# Side-chain replacements in a minibinder against dihydroneopterin aldolase

The target is dihydroneopterin aldolase from Sphingomonadaceae.

Target sequence: MSLLFRFLPQGVNIAHAYVTRLDNYRVEMFLGIHASEQERPQPVLLTVEMLSLYDGPVEDEITQVVDYDFLRQEISRLASGQKFALQEHFCDRVAELCWAFAPVIAVAVESSKPNIYPDAAVGCRIVRLRRR

Starting binder sequence: SKVGDELPWALAEAALQAGVLSKEMVDILQEFAEVANNAKTQKDKERAVELLEEFKEAAGTDDPNLLKVIEEVKKEFQ

Folding the sequences together gives this model.
């Protein structure tokens, strides 16, 4: 008989949590271990999912949301600023950019190389929690 | 690692869909991620299961999808 243990203490705050997404953001970049991939840029599609926690209800204010213009710009700078061999490493670097948004506590990043094969795409997905 | 990254994400997502995700639960998941990433001994695996039980208690819900995800994740450490 545990009815007394079903009550939460008064004053416990339930955080407001939201998942926001940047889907299939296309960049041209050097990505891969093959020589051709290091000599010519290719399209890469990025999907970024961000889990955000807020202390209370999110108001209808522009400052309450992820700045997608900033995120797109920083991804493009990263992609154009160097060549990458591993999709996993590039995805890690993209996840690091998301920590610029204070409410974001977790990120999933997926990359896809849609043109590496005529009949298949090649991709990678990582997930990261923000470290404290 | 996959265990230390993907499993905590799956738990957080399921708790969000159940409407119960809280800062306490996220703190538990952050510790779970560290333990799961470094779990080498039976004691490490037992600690991971303890954290999952704490996560379940903090959720305080009978939501069947969340409970199913918690049990599936526990199997990785038993």
């Amino acid at each position: 008989m545990s009815l007394l243990f079903r009550f939460l203490p008064q004053g416990v705050n339930i955080a407001h949590a939201y998942v926001t997404r940047l889907d299939n953001y296309r960049v041209e970049m050097f990505l891969g271990i093959h020589a051709s991939e290091q000599e010519r840029p290719q399209p890469v599609l990025l999907t970024v999912e961000m889990l955000s926690l807020y202390d209370g209800p999110v108001e209808d204010e522009i400052t309450q949301v992820v700045d997608y213009d900033f995120l797109r710009q920083e991804i493009s700078r990263l992609a154009s600023g160097q060549k990458f061999a591993l999709q996993e490493h590039f995805c890690d670097r993209v996840a690091e950019l998301c920590w610029a948004f204070a409410p974001v506590i977790a990120v999933a990043v997926e990359s896809s190389k849609p043109n590496i094969y005529p009949d298949a795409a090649v991709g990678c997905r990582i997930v990261r929690l923000r470290r404290r | 690692s996959k265990v230390g990254d993907e499993l905590p994400w799956a738990l957080a997502e399921a708790a969000l869909q159940a409407g119960v995700l809280s800062k306490e639960m996220v703190d538990i998941l952050q510790e779970f991620a560290e333990v799961a990433n470094n779990a080498k001994t039976q004691k490490d695996k037992e600690r991971a299961v303890e954290l999952l039980e704490e996560f379940k208690e903090a959720a305080g819900t009978d939501d069947p999808n969340l409970l199913k995800v918690i049990e599936e994740v526990k199997k990785e450490f038993q």

All structures and binding outcomes here are computed predictions, not measurements.

## Design 1: Asp5 to Glu

Replacing the binder's Asp5 with Glu places the design below the starting sequence in predicted binding. Asp5 sits in a loop and rests against the target's Val127 and Arg128. With Glu, the binder has no reliably predicted position on the target. The charge is the same, so the extra methylene group may be the difficulty. The starting design remains the current lead.

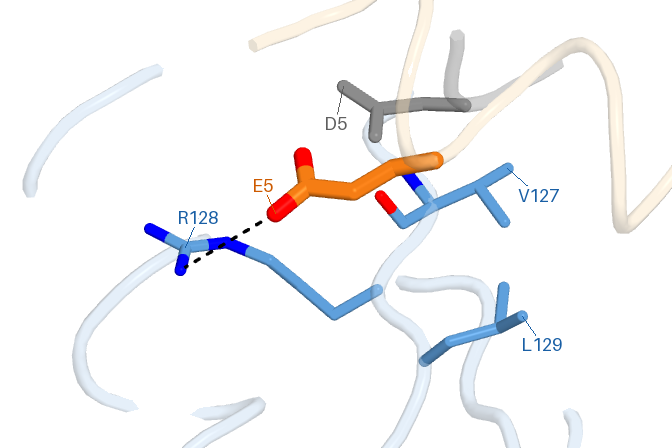
Asp5 to Glu, with the old side chain in gray, the new one in orange, and target residues Val127, Arg128 and Leu129 in blue. Only one of the repeated predictions is pictured each time, with dashes for its possible hydrogen bonds; the text counts only contacts that most of the models share.

## Design 2: Glu34 to Asp

Following the replacement of Glu34 with Asp, the complex is predicted to be more stable. Glu34, in the binder's second helix, only grazes the target's Arg131, whereas Asp34 forms a salt bridge with it. The shorter side chain probably holds its carboxylate in a better place to meet the arginine. This design becomes the current lead, and Asp34 is carried forward.

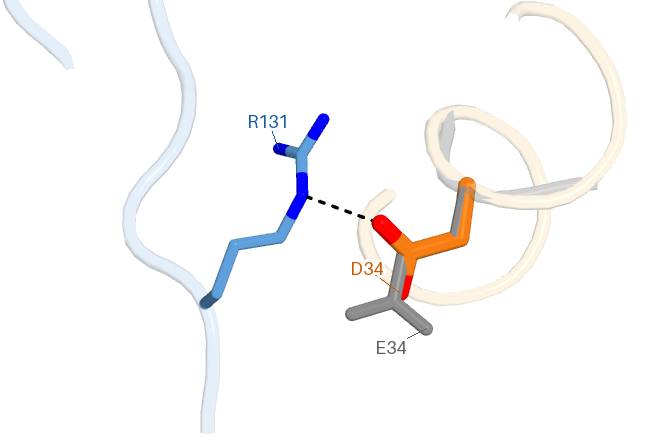
Glu34 to Asp beside the target's Arg131, with the old binder laid onto the new pose.

## Design 3: Ala12 to Ile

Consider Ala12 to Ile, in the binder's first helix. Relative to the current lead, the predicted affinity is raised. Ala12 brushes the target's Phe5, while Ile12 lightly touches its Leu51, Ile105 and Leu129, a hydrophobic patch that plausibly suits a larger aliphatic group.

The binder also shifts. Its Leu16 gains contact with target Ile14, and its Gln30 with target Arg132. Meanwhile its Asp5 stops packing against target Leu129, and its Glu6 loses both a salt bridge to target Arg125 and contact with target Val127. The benefit may therefore lie partly in the new pose. Ile12 joins Asp34 in the current lead.

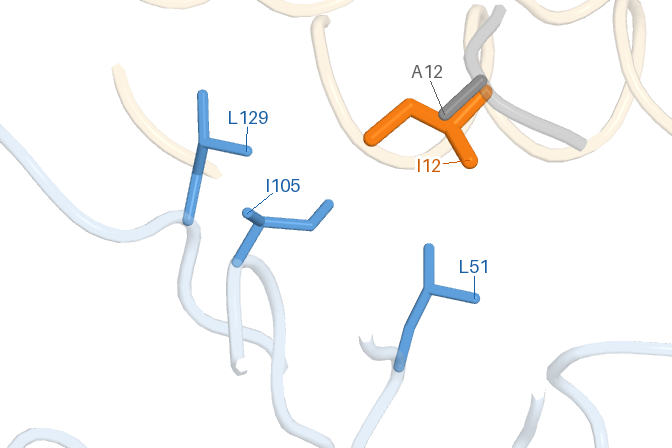
Ala12 to Ile, with target residues Leu51, Ile105 and Leu129.

## Design 4: Asp5 to Glu, alongside Ile12 and Asp34

With Asp5 changed to Glu in this background, the binder is predicted to bind far more weakly. In the current lead, Asp5 lies against the target's Arg128, hydrogen-bonds to the backbone of its Leu129 and forms a salt bridge with its Arg131. The Glu variant yields no dependable pose. A longer side chain probably cannot satisfy these partners together, and Asp5 stays.

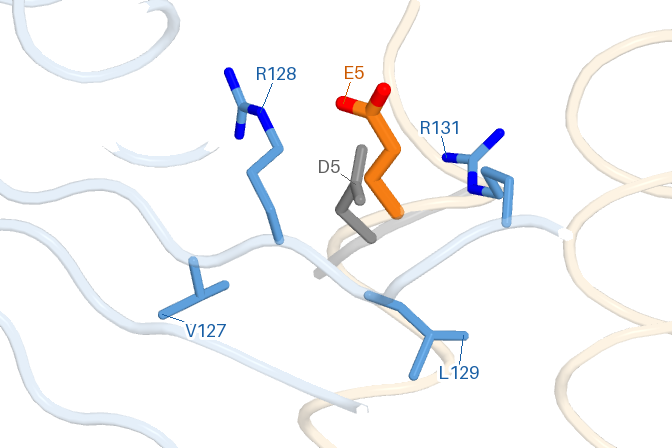
Asp5 to Glu, laid onto the earlier pose, with target residues Val127, Arg128, Leu129 and Arg131.

## Design 5: Lys23 to Gly

The expectation is that Lys23 to Gly greatly weakens binding. Lys23, in the binder's second helix, makes only glancing contact with the target's Leu53 and Asp55, yet the Gly variant cannot be placed with confidence. Such light contacts hardly explain so large a loss. Removing a positive charge near the target's aspartate may matter, as may glycine's poor support for a helix. Lys23 is kept.

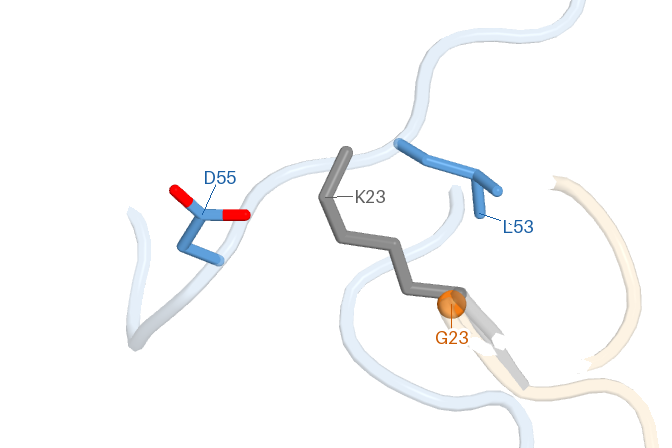
Lys23 to Gly, laid onto the earlier pose, near the target's Leu53 and Asp55.

## Design 6: Leu16 to Ile

The computed interface for Leu16 to Ile is likely about as good as that of the current lead. Leu16, in the binder's first helix, sits against the target's Phe5 and Ile14. Ile16 meets target Leu51 instead, and the binder's Asp27 loses a backbone hydrogen bond to target Arg132. One hydrophobic contact seems to substitute for another without net gain, so Leu16 stays.

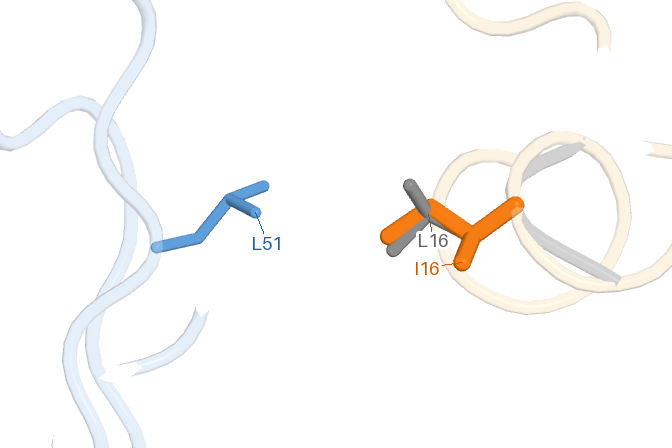
Leu16 to Ile beside the target's Leu51, with the old binder laid onto the new pose.

## Design 7: Leu16 to Lys

Modelling Leu16 to Lys against the target places it far below the current lead. The leucine's packing against target Phe5 and Ile14 gives way to an uncertain binding arrangement. A charged amino group is costly to take out of water, and these nonpolar neighbours presumably offer it nothing in return. The replacement is dropped.

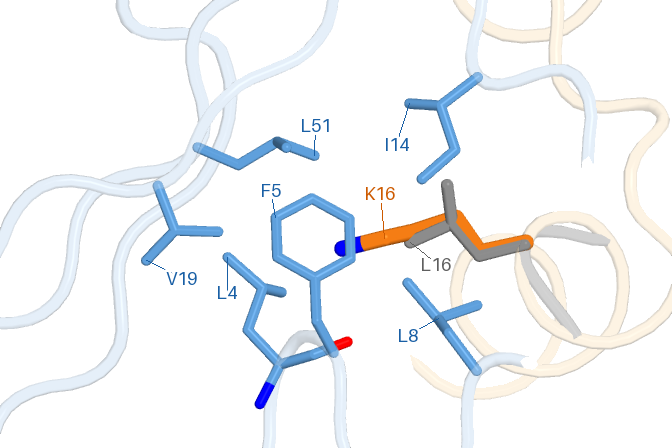
Leu16 to Lys, laid onto the earlier pose, among target residues including Phe5, Ile14 and Leu51.

## Design 8: Gly19 to Tyr

Following Gly19 to Tyr, the modelled complex is much less stable. Gly19 lies in the loop between the binder's first two helices, just touching the target's Val12 and Asn13. With Tyr, no convincing pose emerges. The ring may crowd the target, or the loop may need backbone angles that glycine adopts most easily. Gly19 remains.

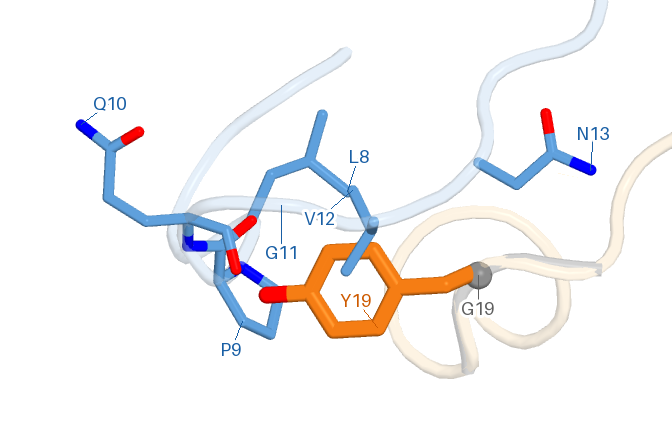
Gly19 to Tyr, laid onto the earlier pose, beside target residues Leu8 through Asn13.

## Design 9: Asp5 to Val

Consider Asp5 to Val. Against the current lead, the predicted affinity is sharply lowered, and the binder's placement becomes unreliable. Valine's side chain can make neither the salt bridge to target Arg131 nor the hydrogen bond to the backbone of target Leu129. Together with the Glu variants, this suggests that the position needs both the charge and the short reach of Asp, which is retained.

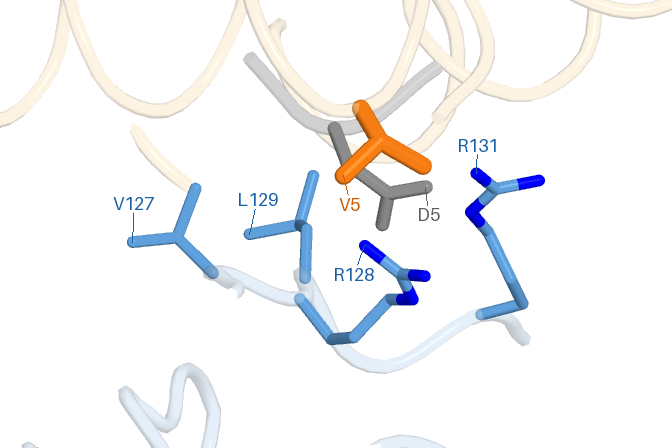
Asp5 to Val, laid onto the earlier pose, with target residues Val127, Arg128, Leu129 and Arg131.

## Design 10: Glu13 to Phe

After Glu13 is replaced with Phe, the binder is predicted to hold the target far more weakly. Glu13, in the binder's first helix, only skims the target's Leu4. An aromatic ring might seem a good partner for a leucine, but the variant has no trustworthy pose. The old contact does not explain why; added bulk and lost polarity are both possible causes. The current lead is unchanged.

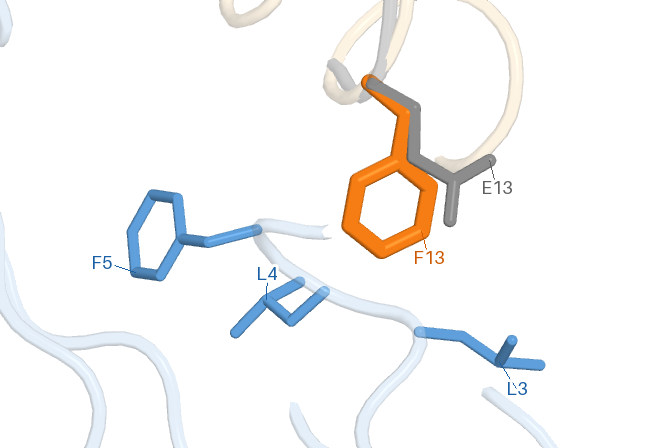
Glu13 to Phe, laid onto the earlier pose, near the target's Leu3, Leu4 and Phe5.

## Design 11: Glu13 to Gly

The prediction is that Glu13 to Gly weakens binding. The light touch on target Leu4 disappears, and Gly13 makes no consistent contact of its own. Since both Phe and Gly fare worse than Glu, bulk cannot be the whole explanation. Glutamate may supply a useful mix of reach, polarity and helix support, and it stays.

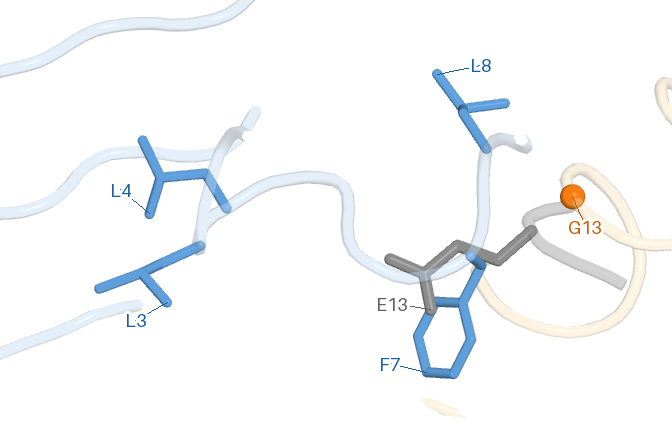
Glu13 to Gly, with target residues Leu3, Leu4, Phe7 and Leu8.

## Design 12: Gly4 to Ile

For Gly4 to Ile, the computed interface is likely far worse than that of the current lead. Gly4, in the binder's opening loop, makes a backbone hydrogen bond to the target's Arg131. With Ile, the prediction settles on no clear pose. A β-branched side chain restricts the backbone and may disturb both this bond and the position of the neighbouring Asp5. Gly4 is kept.

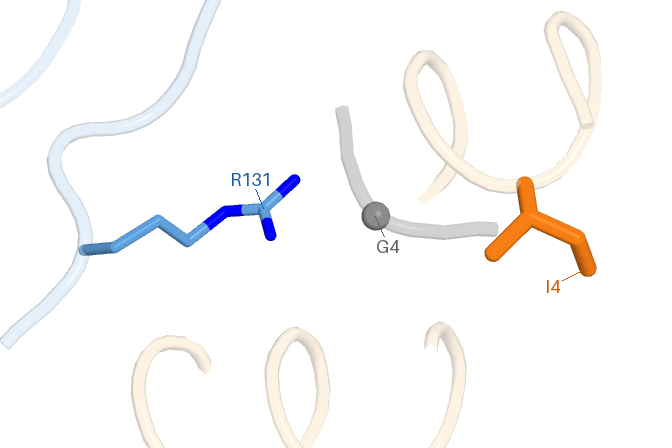
Gly4 to Ile, laid onto the earlier pose, beside the target's Arg131.

## Design 13: Ile12 to Leu

Scoring Ile12 to Leu places it roughly level with the current lead in predicted binding. Ile12 lightly touches the target's Leu51, Ile105 and Leu129, whereas Leu12 rests more firmly on Leu51 alone. Elsewhere, binder Asp5 loses its hydrogen bond to the backbone of target Leu129, and binder Leu16 loses its packing against target Ile14. The gain and losses appear to cancel, and Ile12 stays.

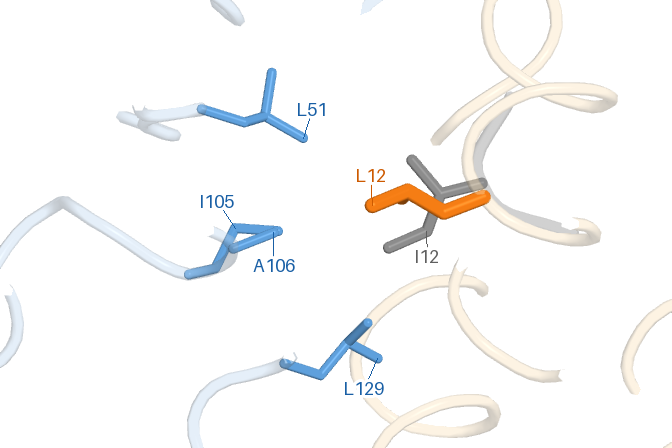
Ile12 to Leu, with target residues Leu51, Ile105, Ala106 and Leu129.

## Design 14: Gly19 to Leu

With Gly19 changed to Leu, the complex is predicted to be far less stable. Where the glycine loop brushes the target's Val12 and Asn13, the variant gives no well-defined arrangement. An aliphatic side chain thus fares like the aromatic one, which points to limited room or a backbone preference for glycine. The replacement is set aside.

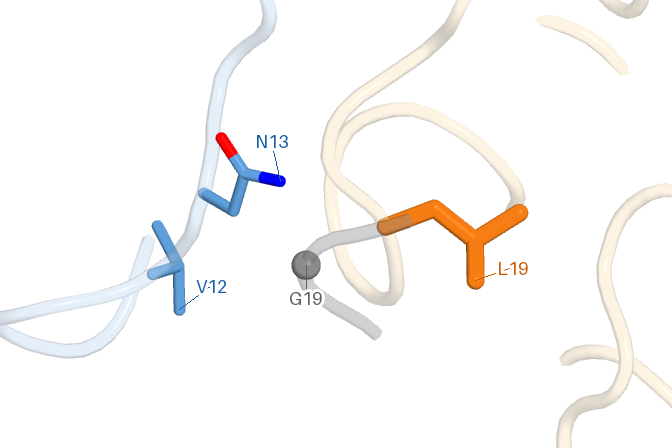
Gly19 to Leu, laid onto the earlier pose, near the target's Val12 and Asn13.

## Design 15: Lys23 to Asn

Consider Lys23 to Asn. Relative to the current lead, the expected affinity is greatly lowered. Lysine just reaches the target's Leu53 and Asp55, while Asn leaves the whole pose in doubt. Like Gly, Asn lacks lysine's length and charge and is less at home in a helix. Any of these differences could be responsible, and Lys23 remains.

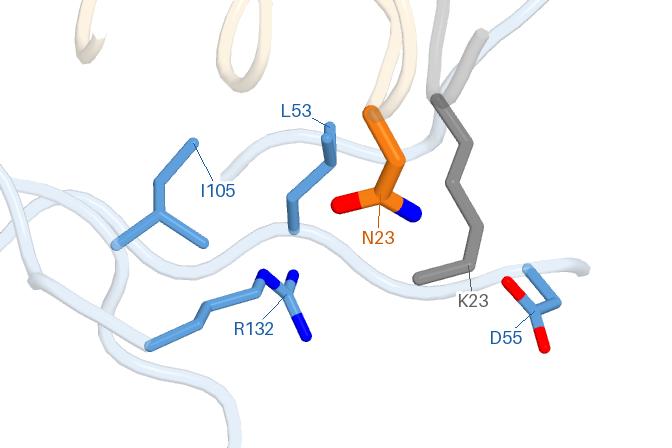
Lys23 to Asn, with target residues Leu53, Asp55, Ile105 and Arg132.

## Design 16: Trp9 to Leu

Following Trp9 to Leu, the binder is predicted to bind the target much more strongly. Trp9, in the binder's first helix, lies against the target's Leu4 and its strand residues Ala106, Val107, Ala108 and Val127. Leu9 keeps only the Val127 contact, while binder Lys23 now settles against target Leu53.

A residue that touches more of the target does not necessarily fit better. The smaller leucine may let the helices seat more comfortably on the strands than the bulky indole does. The current lead now carries Leu9, Ile12 and Asp34.

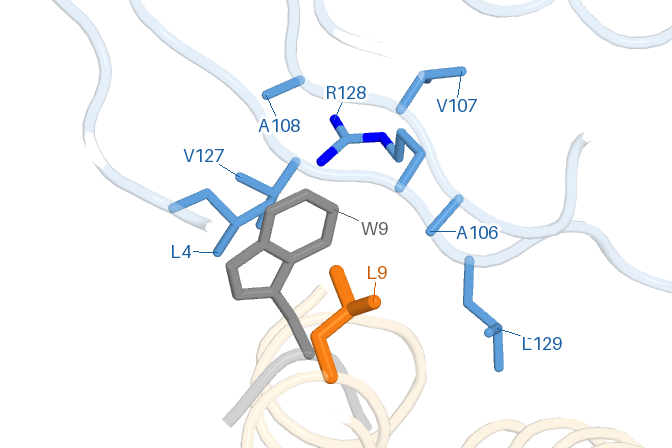
Trp9 to Leu, with target residues including Leu4, Ala106, Val107, Ala108 and Val127.

## Design 17: Leu16 to Tyr

Leu16 to Tyr is expected to weaken binding severely. In the current lead, binder Leu16 now rests on the target's Leu51; with Tyr, the binder cannot be positioned reliably. Ile was tolerated here in the earlier background and Lys was not, so the site seems to prefer a medium-sized aliphatic group to a charge or a large ring. Leu16 is retained.

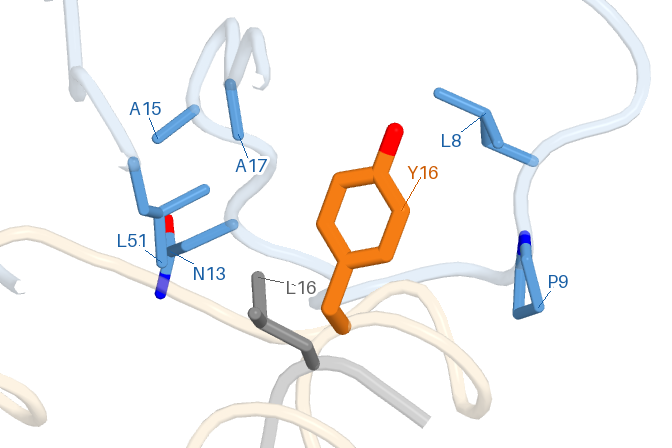
Leu16 to Tyr, with target residues including Asn13, Ala15, Ala17 and Leu51.

## Design 18: Leu21 to Trp

The modelled interface for Leu21 to Trp is likely much poorer than that of the current lead. Leu21, in the binder's connecting loop, grazes the target's Ala15 and Leu53. Trp21 presses against Leu53, while binder Lys23 loses its packing there and binder Val26 loses contact with target Ile105.

There are gains as well: binder Asp5 makes a backbone-to-backbone hydrogen bond with target Val127 and packs against target Leu129, and binder Glu13 hydrogen-bonds to the backbone of target Arg6. These apparently do not compensate, perhaps because the indole pushes the second helix off its hydrophobic partners. Leu21 stays.

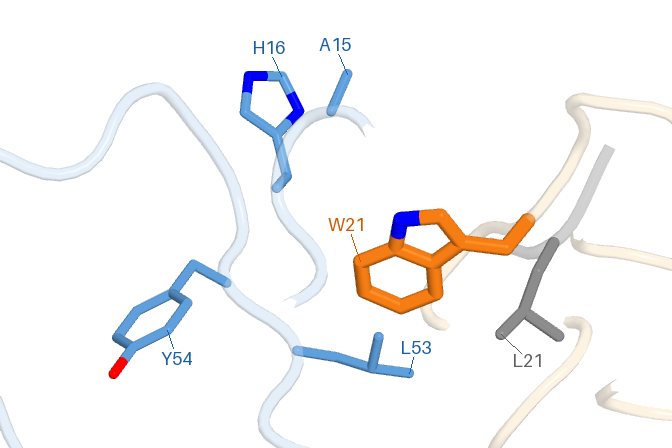
Leu21 to Trp, with target residues Ala15, His16, Leu53 and Tyr54.

## Design 19: Lys2 to His

The prediction for Lys2 to His places it below the current lead. Lys2, in the binder's opening loop, has no lasting contact with the target. His2 lies against target Arg128 and hydrogen-bonds to it, and binder Asp5 gains packing against target Leu129. These added contacts do not account for the decline. Lys2 is kept.

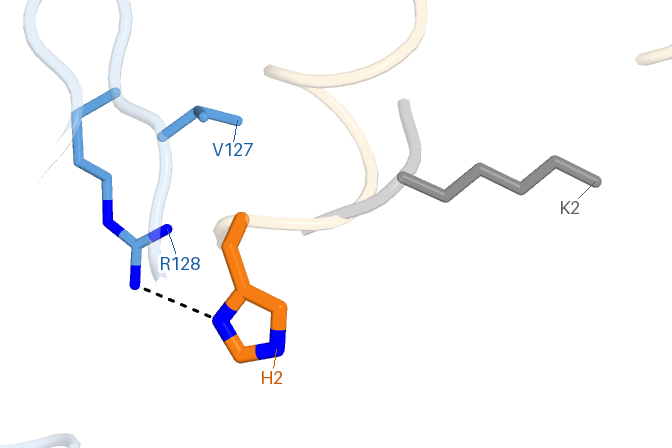
Lys2 to His near the target's Val127 and Arg128, with the old binder laid onto the new pose.

## The best design: Trp9 to Leu, Ala12 to Ile and Glu34 to Asp

Design 16 ranks highest in the series. Its predicted binding is far better than that of the start, and its interface is modelled with confidence.

Final binder sequence: SKVGDELPLALIEAALQAGVLSKEMVDILQEFADVANNAKTQKDKERAVELLEEFKEAAGTDDPNLLKVIEEVKKEFQ

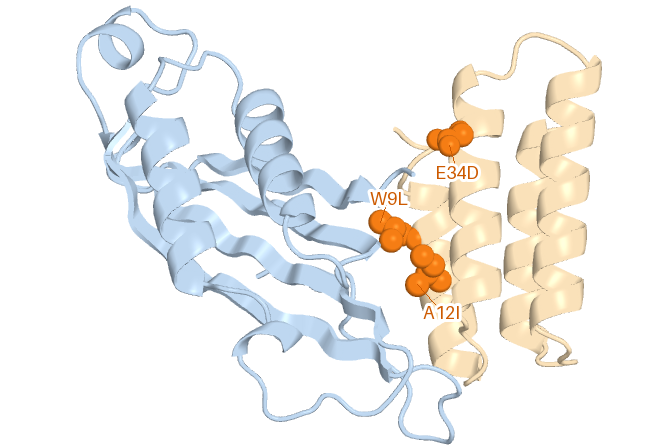
The whole final complex, with the target in pale blue, the binder in pale orange, and the changed side chains Leu9, Ile12 and Asp34 as orange spheres.

## What this target wants from a binder

The predictions favor precise polar contacts near the target's C-terminus. Binder Gly4 makes a backbone hydrogen bond to target Arg131, and binder Asp5 engages the target's Arg128, Leu129 backbone and Arg131. Binder Gln30 lies against target Leu129 and hydrogen-bonds to the backbone of target Arg130. At binder positions 5 and 34, the short acid Asp is preferred to Glu.

Across the target's strands, the predictions favor moderately sized nonpolar groups. The binder's Pro8, Leu9 and Leu16 meet the target's Leu129, Val127 and Leu51, respectively. Binder Val26 covers target Leu53 and Ile105, and the long side chain of binder Lys23 also rests on Leu53. At binder position 9, Leu is far better than Trp, while Ile and Leu perform about equally at positions 12 and 16. Toward the target's N-terminus, binder Glu13 lies against target Leu4 and Phe5, and binder Gln17 hydrogen-bonds to the backbone of target Phe7. The binder's Pro8, Gln17, Val26 and Gln30 are never varied, so their importance is inferred from contacts alone.

The replacements to avoid in the binder, according to the predictions, are bulky residues at Gly4 or Gly19, Glu or Val at Asp5, large rings at positions 13, 16 or 21, Lys at position 16, Gly at position 13, short neutral residues at Lys23, and His at position 2. Light contact does not mean that a position is free to change, and added contacts do not guarantee better predicted binding.